Researcher: A lysine sits in the loop just past the helix of our target, dodecin from Lutibacter, and an antibody Fv is modelled against it.

The target sequence is: MAVMKVIEVMASSTISWEEATKNAVEHASKSVKHIKSAFVQSQSVVVNDNEISEFRVNVKITFEVE

The starting Fv is: VH: EVQLVQSGGGLVQPGRSLRLSCTASGFTSNNGKTSWVRQAPGKGLEWVGFILSKSLGGTTEYAASVKGRFTISRDDSKSIAYLQMNSLKTEDTAVYYCTRPQSLNEYWGQGTLVTVSS VL: DVVMTQSPLSLPVTPGEPASISCRSSQSLTESEDIVLLDWYLQKPGQSPQLLIYLGDYRESGVPDRFSGSGSGTDFTLKISRVEAEDVGVYYCMQDLIDDPTTFGPGTKVDIK

Backbone model:
Amino acid sequence: MAVMKVIEVMASSTISWEEATKNAVEHASKSVKHIKSAFVQSQSVVVNDNEISEFRVNVKITFEVE
Amino acid sequence: EVQLVQSGGGLVQPGRSLRLSCTASGFTSNNGKTSWVRQAPGKGLEWVGFILSKSLGGTTEYAASVKGRFTISRDDSKSIAYLQMNSLKTEDTAVYYCTRPQSLNEYWGQGTLVTVSS
Amino acid sequence: DVVMTQSPLSLPVTPGEPASISCRSSQSLTESEDIVLLDWYLQKPGQSPQLLIYLGDYRESGVPDRFSGSGSGTDFTLKISRVEAEDVGVYYCMQDLIDDPTTFGPGTKVDIK
Repeated sequence: MAVMKVIEVMASSTISWEEATKNAVEHASKSVKHIKSAFVQSQSVVVNDNEISEFRVNVKITFEVE
Repeated sequence: EVQLVQSGGGLVQPGRSLRLSCTASGFTSNNGKTSWVRQAPGKGLEWVGFILSKSLGGTTEYAASVKGRFTISRDDSKSIAYLQMNSLKTEDTAVYYCTRPQSLNEYWGQGTLVTVSS
Repeated sequence: DVVMTQSPLSLPVTPGEPASISCRSSQSLTESEDIVLLDWYLQKPGQSPQLLIYLGDYRESGVPDRFSGSGSGTDFTLKISRVEAEDVGVYYCMQDLIDDPTTFGPGTKVDIK
């Protein structure tokens, strides 16, 4: 029987939301083991001078604790 | 059996280089973080740095005391992680451990002594 | 860097009696809602460190239930309900905050009286 917990991570990329999502999982992987899934709760962008400068994600990362 | 086997220690003079190896066997994948931790004789544990798996971006991070001198790398085809230690100082004298998770368990190597002395 | 302290630094114990080790951090180790990024390790004489407790209060596989962790924020405790001879060694707390380099406490040496 597995017990799961969820941590919420915000991450960004200058390239894409896909890269931002990879960054979120990578960031969390420093400190939590056994990540099982990542749910992209939202996607947004930062706009400067009418150009996208940043892709942002808010990700709920589920990981096993027992 | 799941284990980490370390090699590469020894006695070197200050300013020289040494490479430590940490070979994983019995692991089901190369995913996950590999970390290096050291312990000076008679002292406590000190984190040295880590490398994430290639699927997690291969990101490395280092303690301030070794940043710029030490490099962590990995060869996933051989299931080996390396600690390249350059510009060694006497304060780098320690037993070096590698550590890595599999599932909910954490595995540690047997430790490799590095002595930096004139 | 996050500074970790432990008390006592030396803890003589009598087998069969309880023992308690305190760990403090210079900043909160509670992340998001209730995730505590604090681990406990034991290094027995002549051995590599071994993980005992992770995320504040979860026991690593194979660790006896006489070991328990508690605490939140900046104040944490490892308890051994009934010390056995095999529990001799140095106990370390470790913080593993996402945005900070990993740091260990100075260690608590547990010895039989």

Modeller: That lysine is K33. The site also covers the helix and the strands around I7 and V65. Structures and outcomes here all come from comparing computed interfaces, not from measurement. H: and L: mark the heavy and light chains, numbered sequentially, and unprefixed residues are the target's.

Researcher: What does H:S103F+H:L104V do?

Modeller: It ranks lower than the start, which remains the working design. In CDR-H3, serine hydrogen-bonded to H34 and leucine lay against E64, V65 and E66. The mutant has no reliable pose, so neither the bulkier ring nor the shorter valine can be singled out.

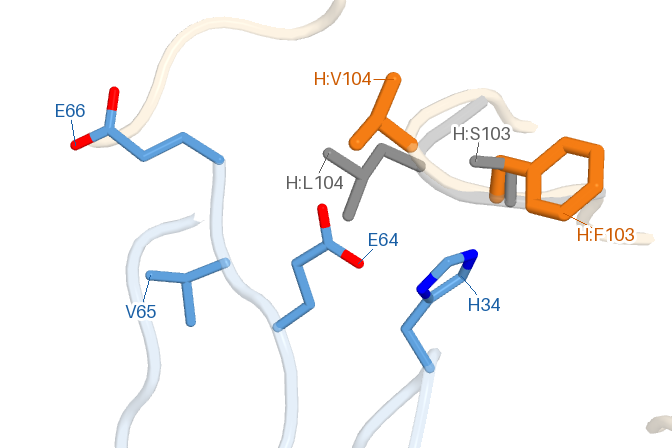
H:S103F+H:L104V laid onto the earlier pose near H34 and E64 to E66, with old side chains gray, new ones orange and target residues blue. Dashes in these pictures mark polar contacts in a single prediction; the text goes by what most predictions agree on, which may be fewer bonds.

Researcher: And H:S103P+L:T102S?

Modeller: The prediction is level, so neither is kept. Proline still touches H34 but cannot make serine's hydrogen bond, while L:S102 gains one to K30. These may offset each other.

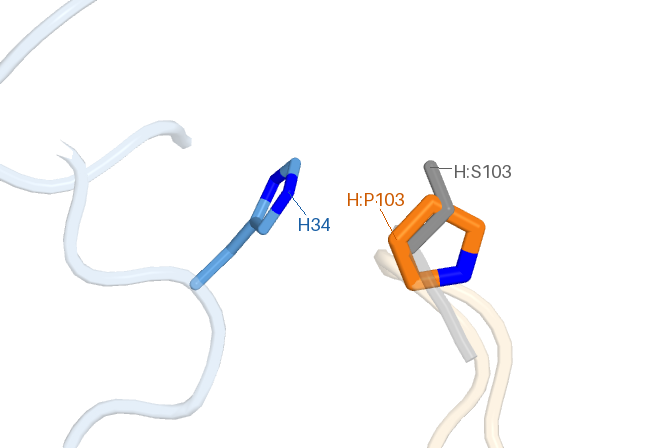
H:S103P beside H34.

Researcher: How about H:T59S+L:Y54A?

Modeller: It ranks about the same. Serine retains the hydroxyl that bonds to E26. Alanine gives up the framework tyrosine's packing and backbone hydrogen bond at V65, suggesting those are dispensable here.

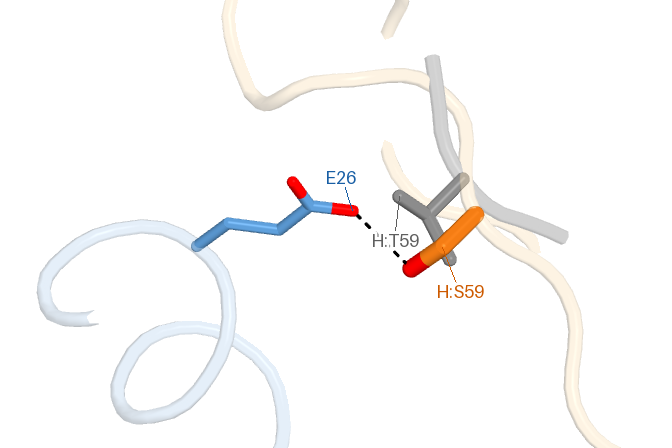
H:T59S beside E26.

Researcher: What about H:G57T+L:Y54F?

Modeller: Again there is no predicted change. Threonine adds packing and a hydrogen bond at E26, which glycine only grazed. Phenylalanine stays against V65 but lacks the hydroxyl to bond with its backbone.

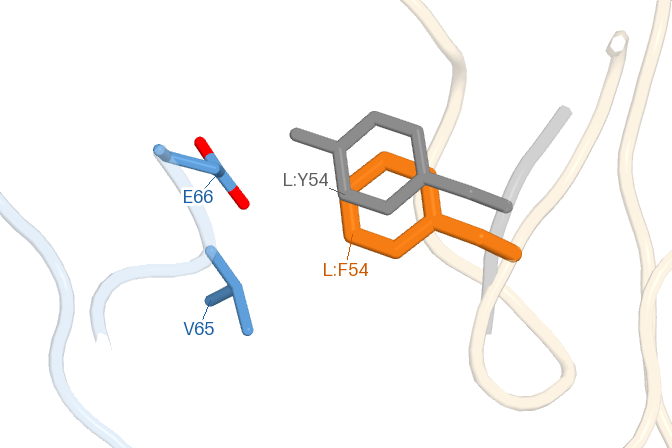
L:Y54F beside V65 and E66.

Researcher: How does H:L56F+L:L37G fare?

Modeller: It comes out behind in the prediction. H:L56 skimmed V25, E26 and S29, and L:L37 rested on S31. The ring might crowd the helix, or glycine might leave a gap, but the pose is too uncertain to tell.

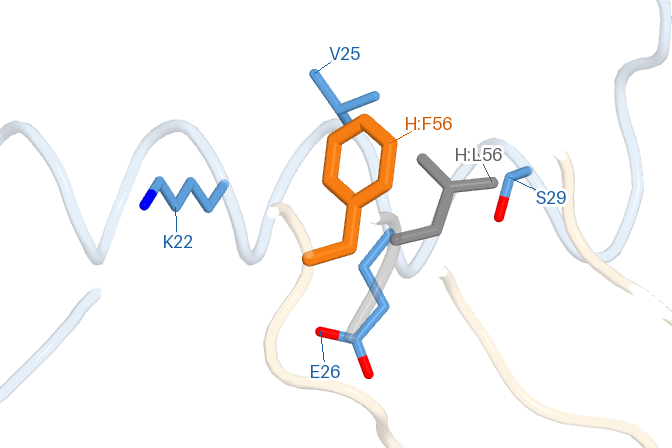
H:L56F near K22, V25, E26 and S29.

Researcher: What happens with L:D100R?

Modeller: The ranking holds steady. Neither side chain has a lasting target contact from this CDR-L3 position, which may be why reversing the charge matters little.

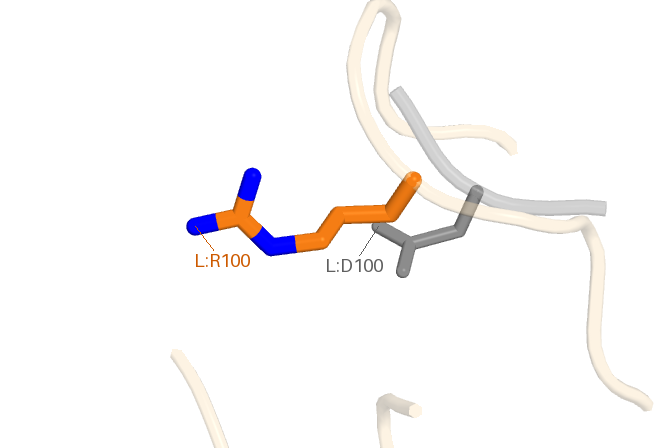
L:D100R, with no target residue close enough to draw.

Researcher: And H:L52M+H:E106Y?

Modeller: That is a predicted loss. Leucine lay against E26, and glutamate formed a salt bridge with K33. Tyrosine cannot supply that charge, though with paired edits and no dependable pose the cause stays open.

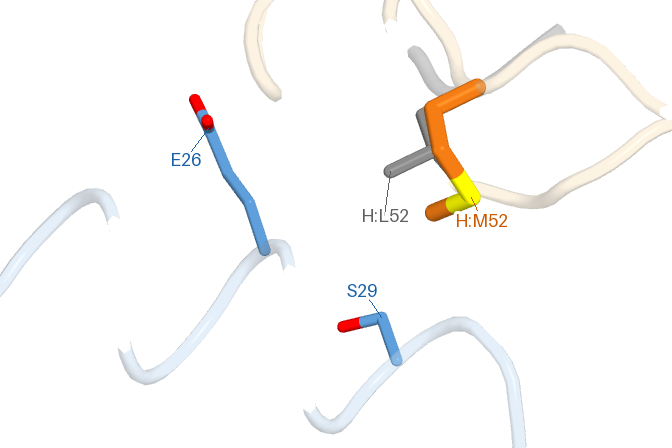
H:L52M near E26 and S29.

Researcher: What of L:Y58L+L:I98Q?

Modeller: It is predicted to bind worse. Tyrosine covered K5, V65 and E66, while isoleucine nestled against H27 and S31. Losing a broad ring or putting a polar amide against the helix could each hurt, but the mutant cannot be placed confidently.

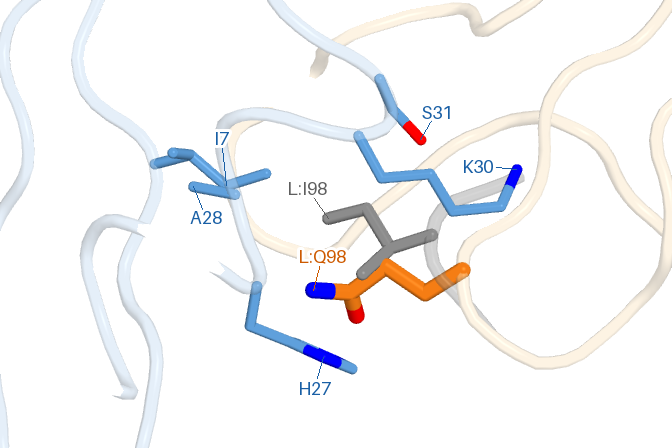
L:I98Q laid onto the earlier pose near I7, H27, A28, K30 and S31.

Researcher: Does L:L97T+L:D99Q change anything?

Modeller: It ties with the working design, still the starting Fv. The backbone hydrogen bond from L:97 moves from S31 to K30, and glutamine drops aspartate's bond to H27, apparently at little cost.

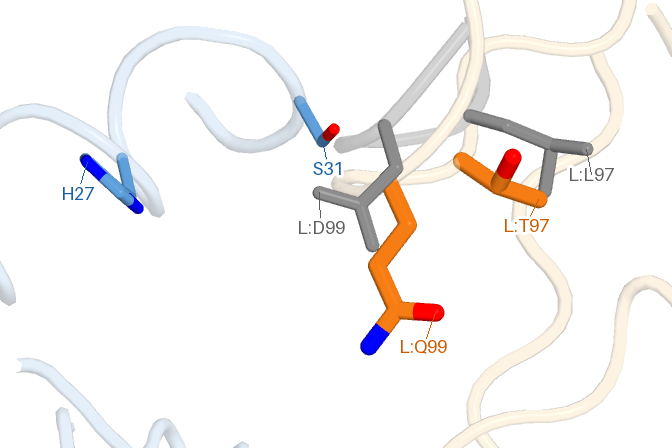
L:L97T+L:D99Q near H27 and S31.

Researcher: What does L:D96N do?

Modeller: It ranks higher and becomes the working design. Asparagine keeps aspartate's packing and backbone bond at S31 and adds a hydrogen bond to K30. A neutral amide may suit a helix end, where exposed carbonyls disfavor negative charge. H:L104 also gains a backbone bond to K33, although H:E106 loses its salt bridge there.

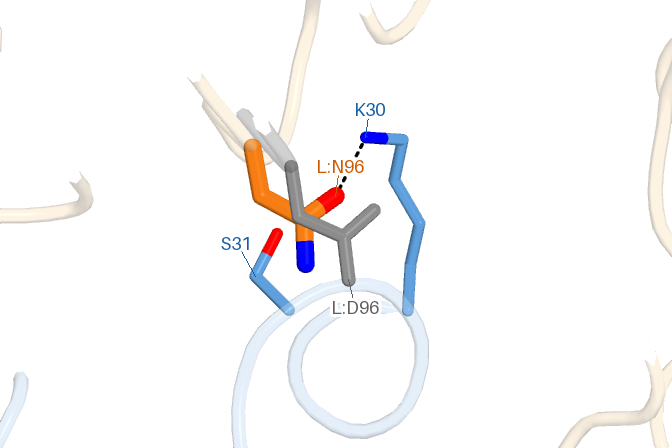
L:D96N beside K30 and S31.

Researcher: On that background, what about L:D34F+L:Y54T?

Modeller: The mutant falls behind in the prediction. The salt bridge from L:D34 to K5 disappears, as does the bond from L:Y54 to the V65 backbone, and new contacts elsewhere do not compensate. Since alanine was tolerated at L:54, the aspartate is the likelier loss.

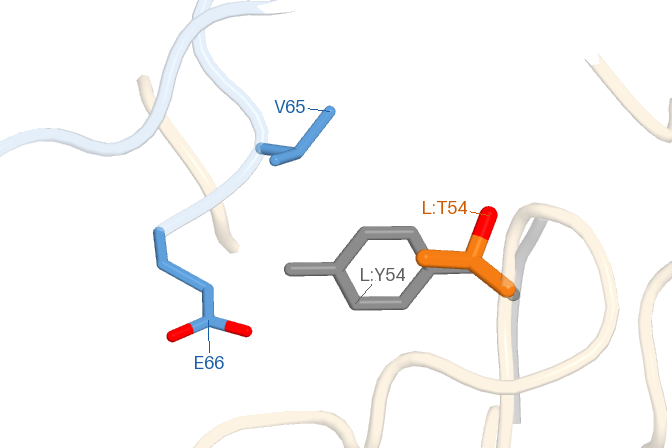
L:Y54T near V65 and E66.

Researcher: And H:E106Q+L:L37I?

Modeller: The predicted loss is large, and no trustworthy pose emerges. H:E106 was only brushing K33, so a broken salt bridge is no ready explanation. Isoleucine branches nearer the backbone and may fit S31 poorly, but the contacts do not settle it.

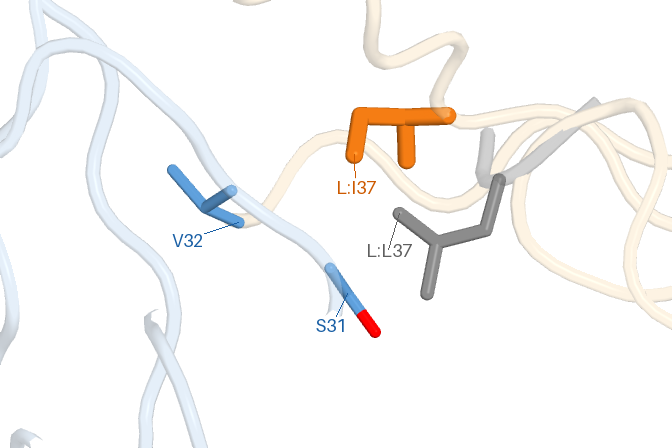
L:L37I near S31 and V32.

Researcher: How does H:L104I+L:I98L compare?

Modeller: It comes out ahead in the prediction, and both edits carry forward. H:I104 still lies against H34 and E64 to E66, though its backbone bond to K33 goes. L:L98 extends the packing on I7 and H27 to A28 and S31, and H:E106 regains its salt bridge. Better shape matching is plausible, but neither edit can take sole credit.

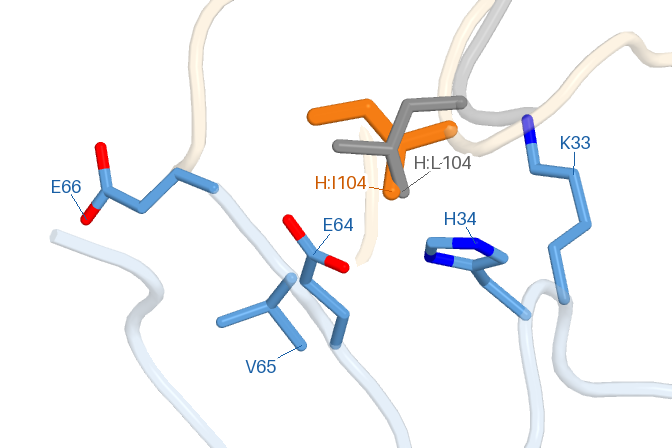
H:L104I near K33, H34 and E64 to E66.

Researcher: What about H:L52R+L:I35V?

Modeller: The ranking is unmoved, so neither stays. Arginine keeps the packing on E26 and adds hydrogen bonds to its backbone and S29. Valine touches I7 as well as K5 and F63. Packing lost at K30 and H34 may cancel these additions.

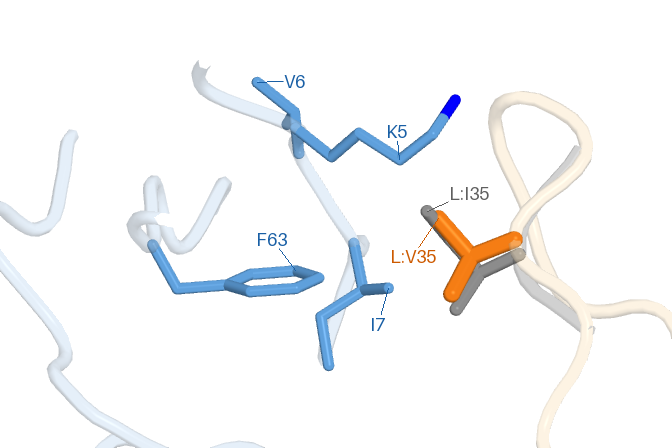
L:I35V near K5, V6, I7 and F63.

Researcher: And H:K33G+H:I104L?

Modeller: It ranks lower. The binder's H:K33 lay against K30 and bonded to its backbone, and glycine does neither. Restoring leucine at H:104 also drops the H34 contact, so either edit may contribute.

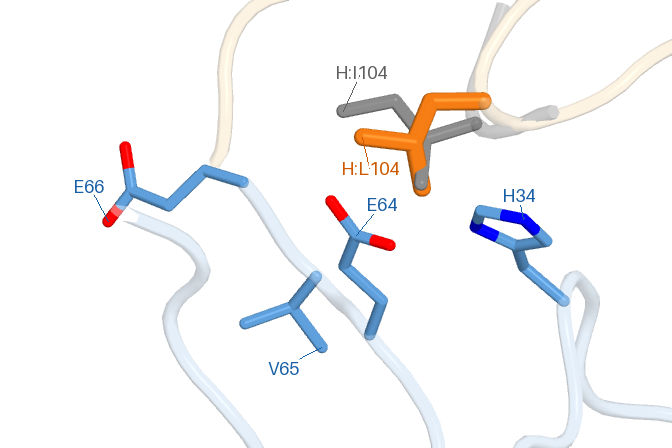
H:I104L near H34 and E64 to E66.

Researcher: How does H:S103L+L:I35V do?

Modeller: It draws level, and the working design stands. Leucine touches H34 as serine did, and valine again adds I7 without an evident benefit.

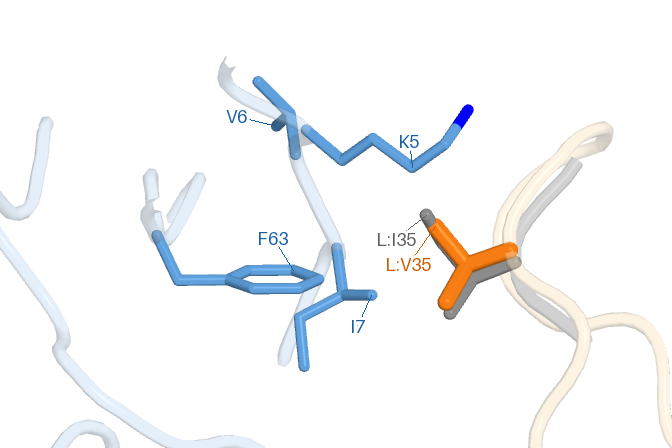
L:I35V beside K5, V6, I7 and F63.

Researcher: What about H:P101D+H:S103L?

Modeller: This is a predicted gain, and both edits join the working design. Aspartate keeps proline's contact with the target's K33 and adds a salt bridge, while leucine rests on H34. Because H:S103L made no difference in its previous pairing, the new charge is the likelier cause, though it is never tested alone.

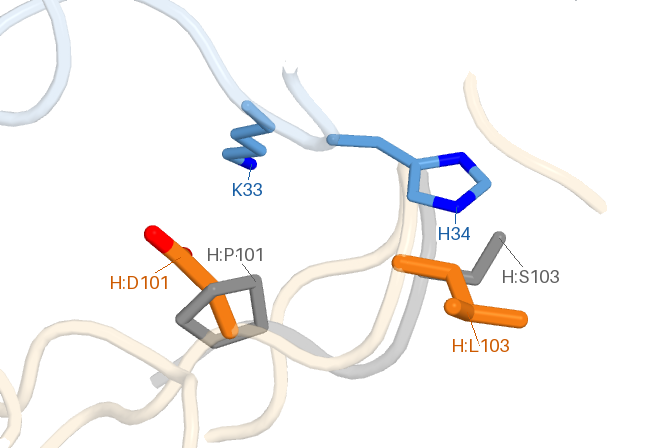
H:P101D+H:S103L beside K33 and H34.

Researcher: And L:D34I?

Modeller: It is predicted to bind worse and is not kept. Isoleucine hardly reaches K5, where aspartate made a salt bridge, and other light-chain contacts with I7 and A28 vanish. As with phenylalanine, a hydrophobic side chain seems a poor partner for this lysine.

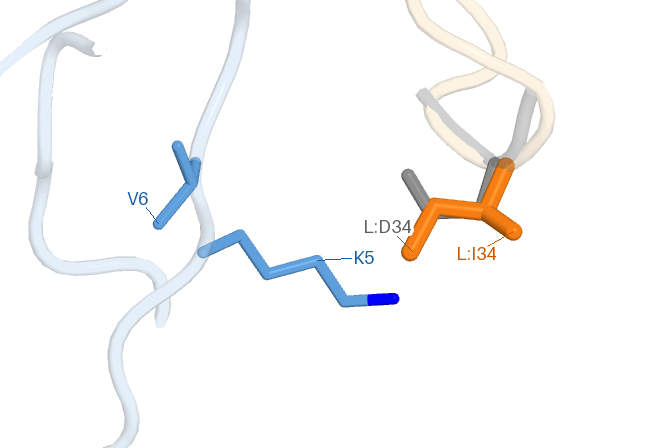
L:D34I near K5 and V6.

Researcher: Which design is best overall?

Modeller: The one carrying H:P101D+H:S103L+H:L104I+L:D96N+L:I98L. It ranks far higher than the start, with moderate confidence in its predicted interface.

Its sequence is: VH: EVQLVQSGGGLVQPGRSLRLSCTASGFTSNNGKTSWVRQAPGKGLEWVGFILSKSLGGTTEYAASVKGRFTISRDDSKSIAYLQMNSLKTEDTAVYYCTRDQLINEYWGQGTLVTVSS VL: DVVMTQSPLSLPVTPGEPASISCRSSQSLTESEDIVLLDWYLQKPGQSPQLLIYLGDYRESGVPDRFSGSGSGTDFTLKISRVEAEDVGVYYCMQNLLDDPTTFGPGTKVDIK

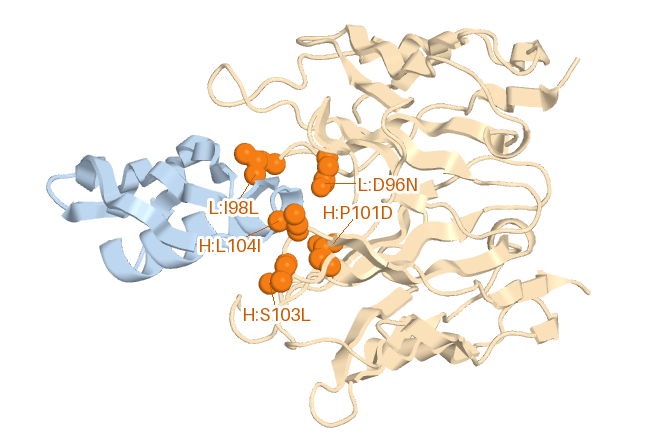
The final complex, with the target pale blue, the binder pale orange and side chains that differ from the start as orange spheres.

Researcher: So what does this target want from a binder?

Modeller: The predictions favor acidic partners for two lysines: L:D34 for K5, and H:D101 with H:E106 for K33. At the helix end, around K30 and S31, they favor a neutral amide at L:96. They also favor well-fitting aliphatic side chains, with L:L98 between I7 and the helix and H:I104 along E64 to E66, though that evidence comes from paired edits.

Avoid hydrophobic replacements for L:D34. Be cautious with H:K33, L:L37 and L:Y58, whose replacements all appear in lower-ranked pairs. L:54 and L:100 look more forgiving, and extra hydrogen bonds around E26 bring no predicted gain in the pairs tried.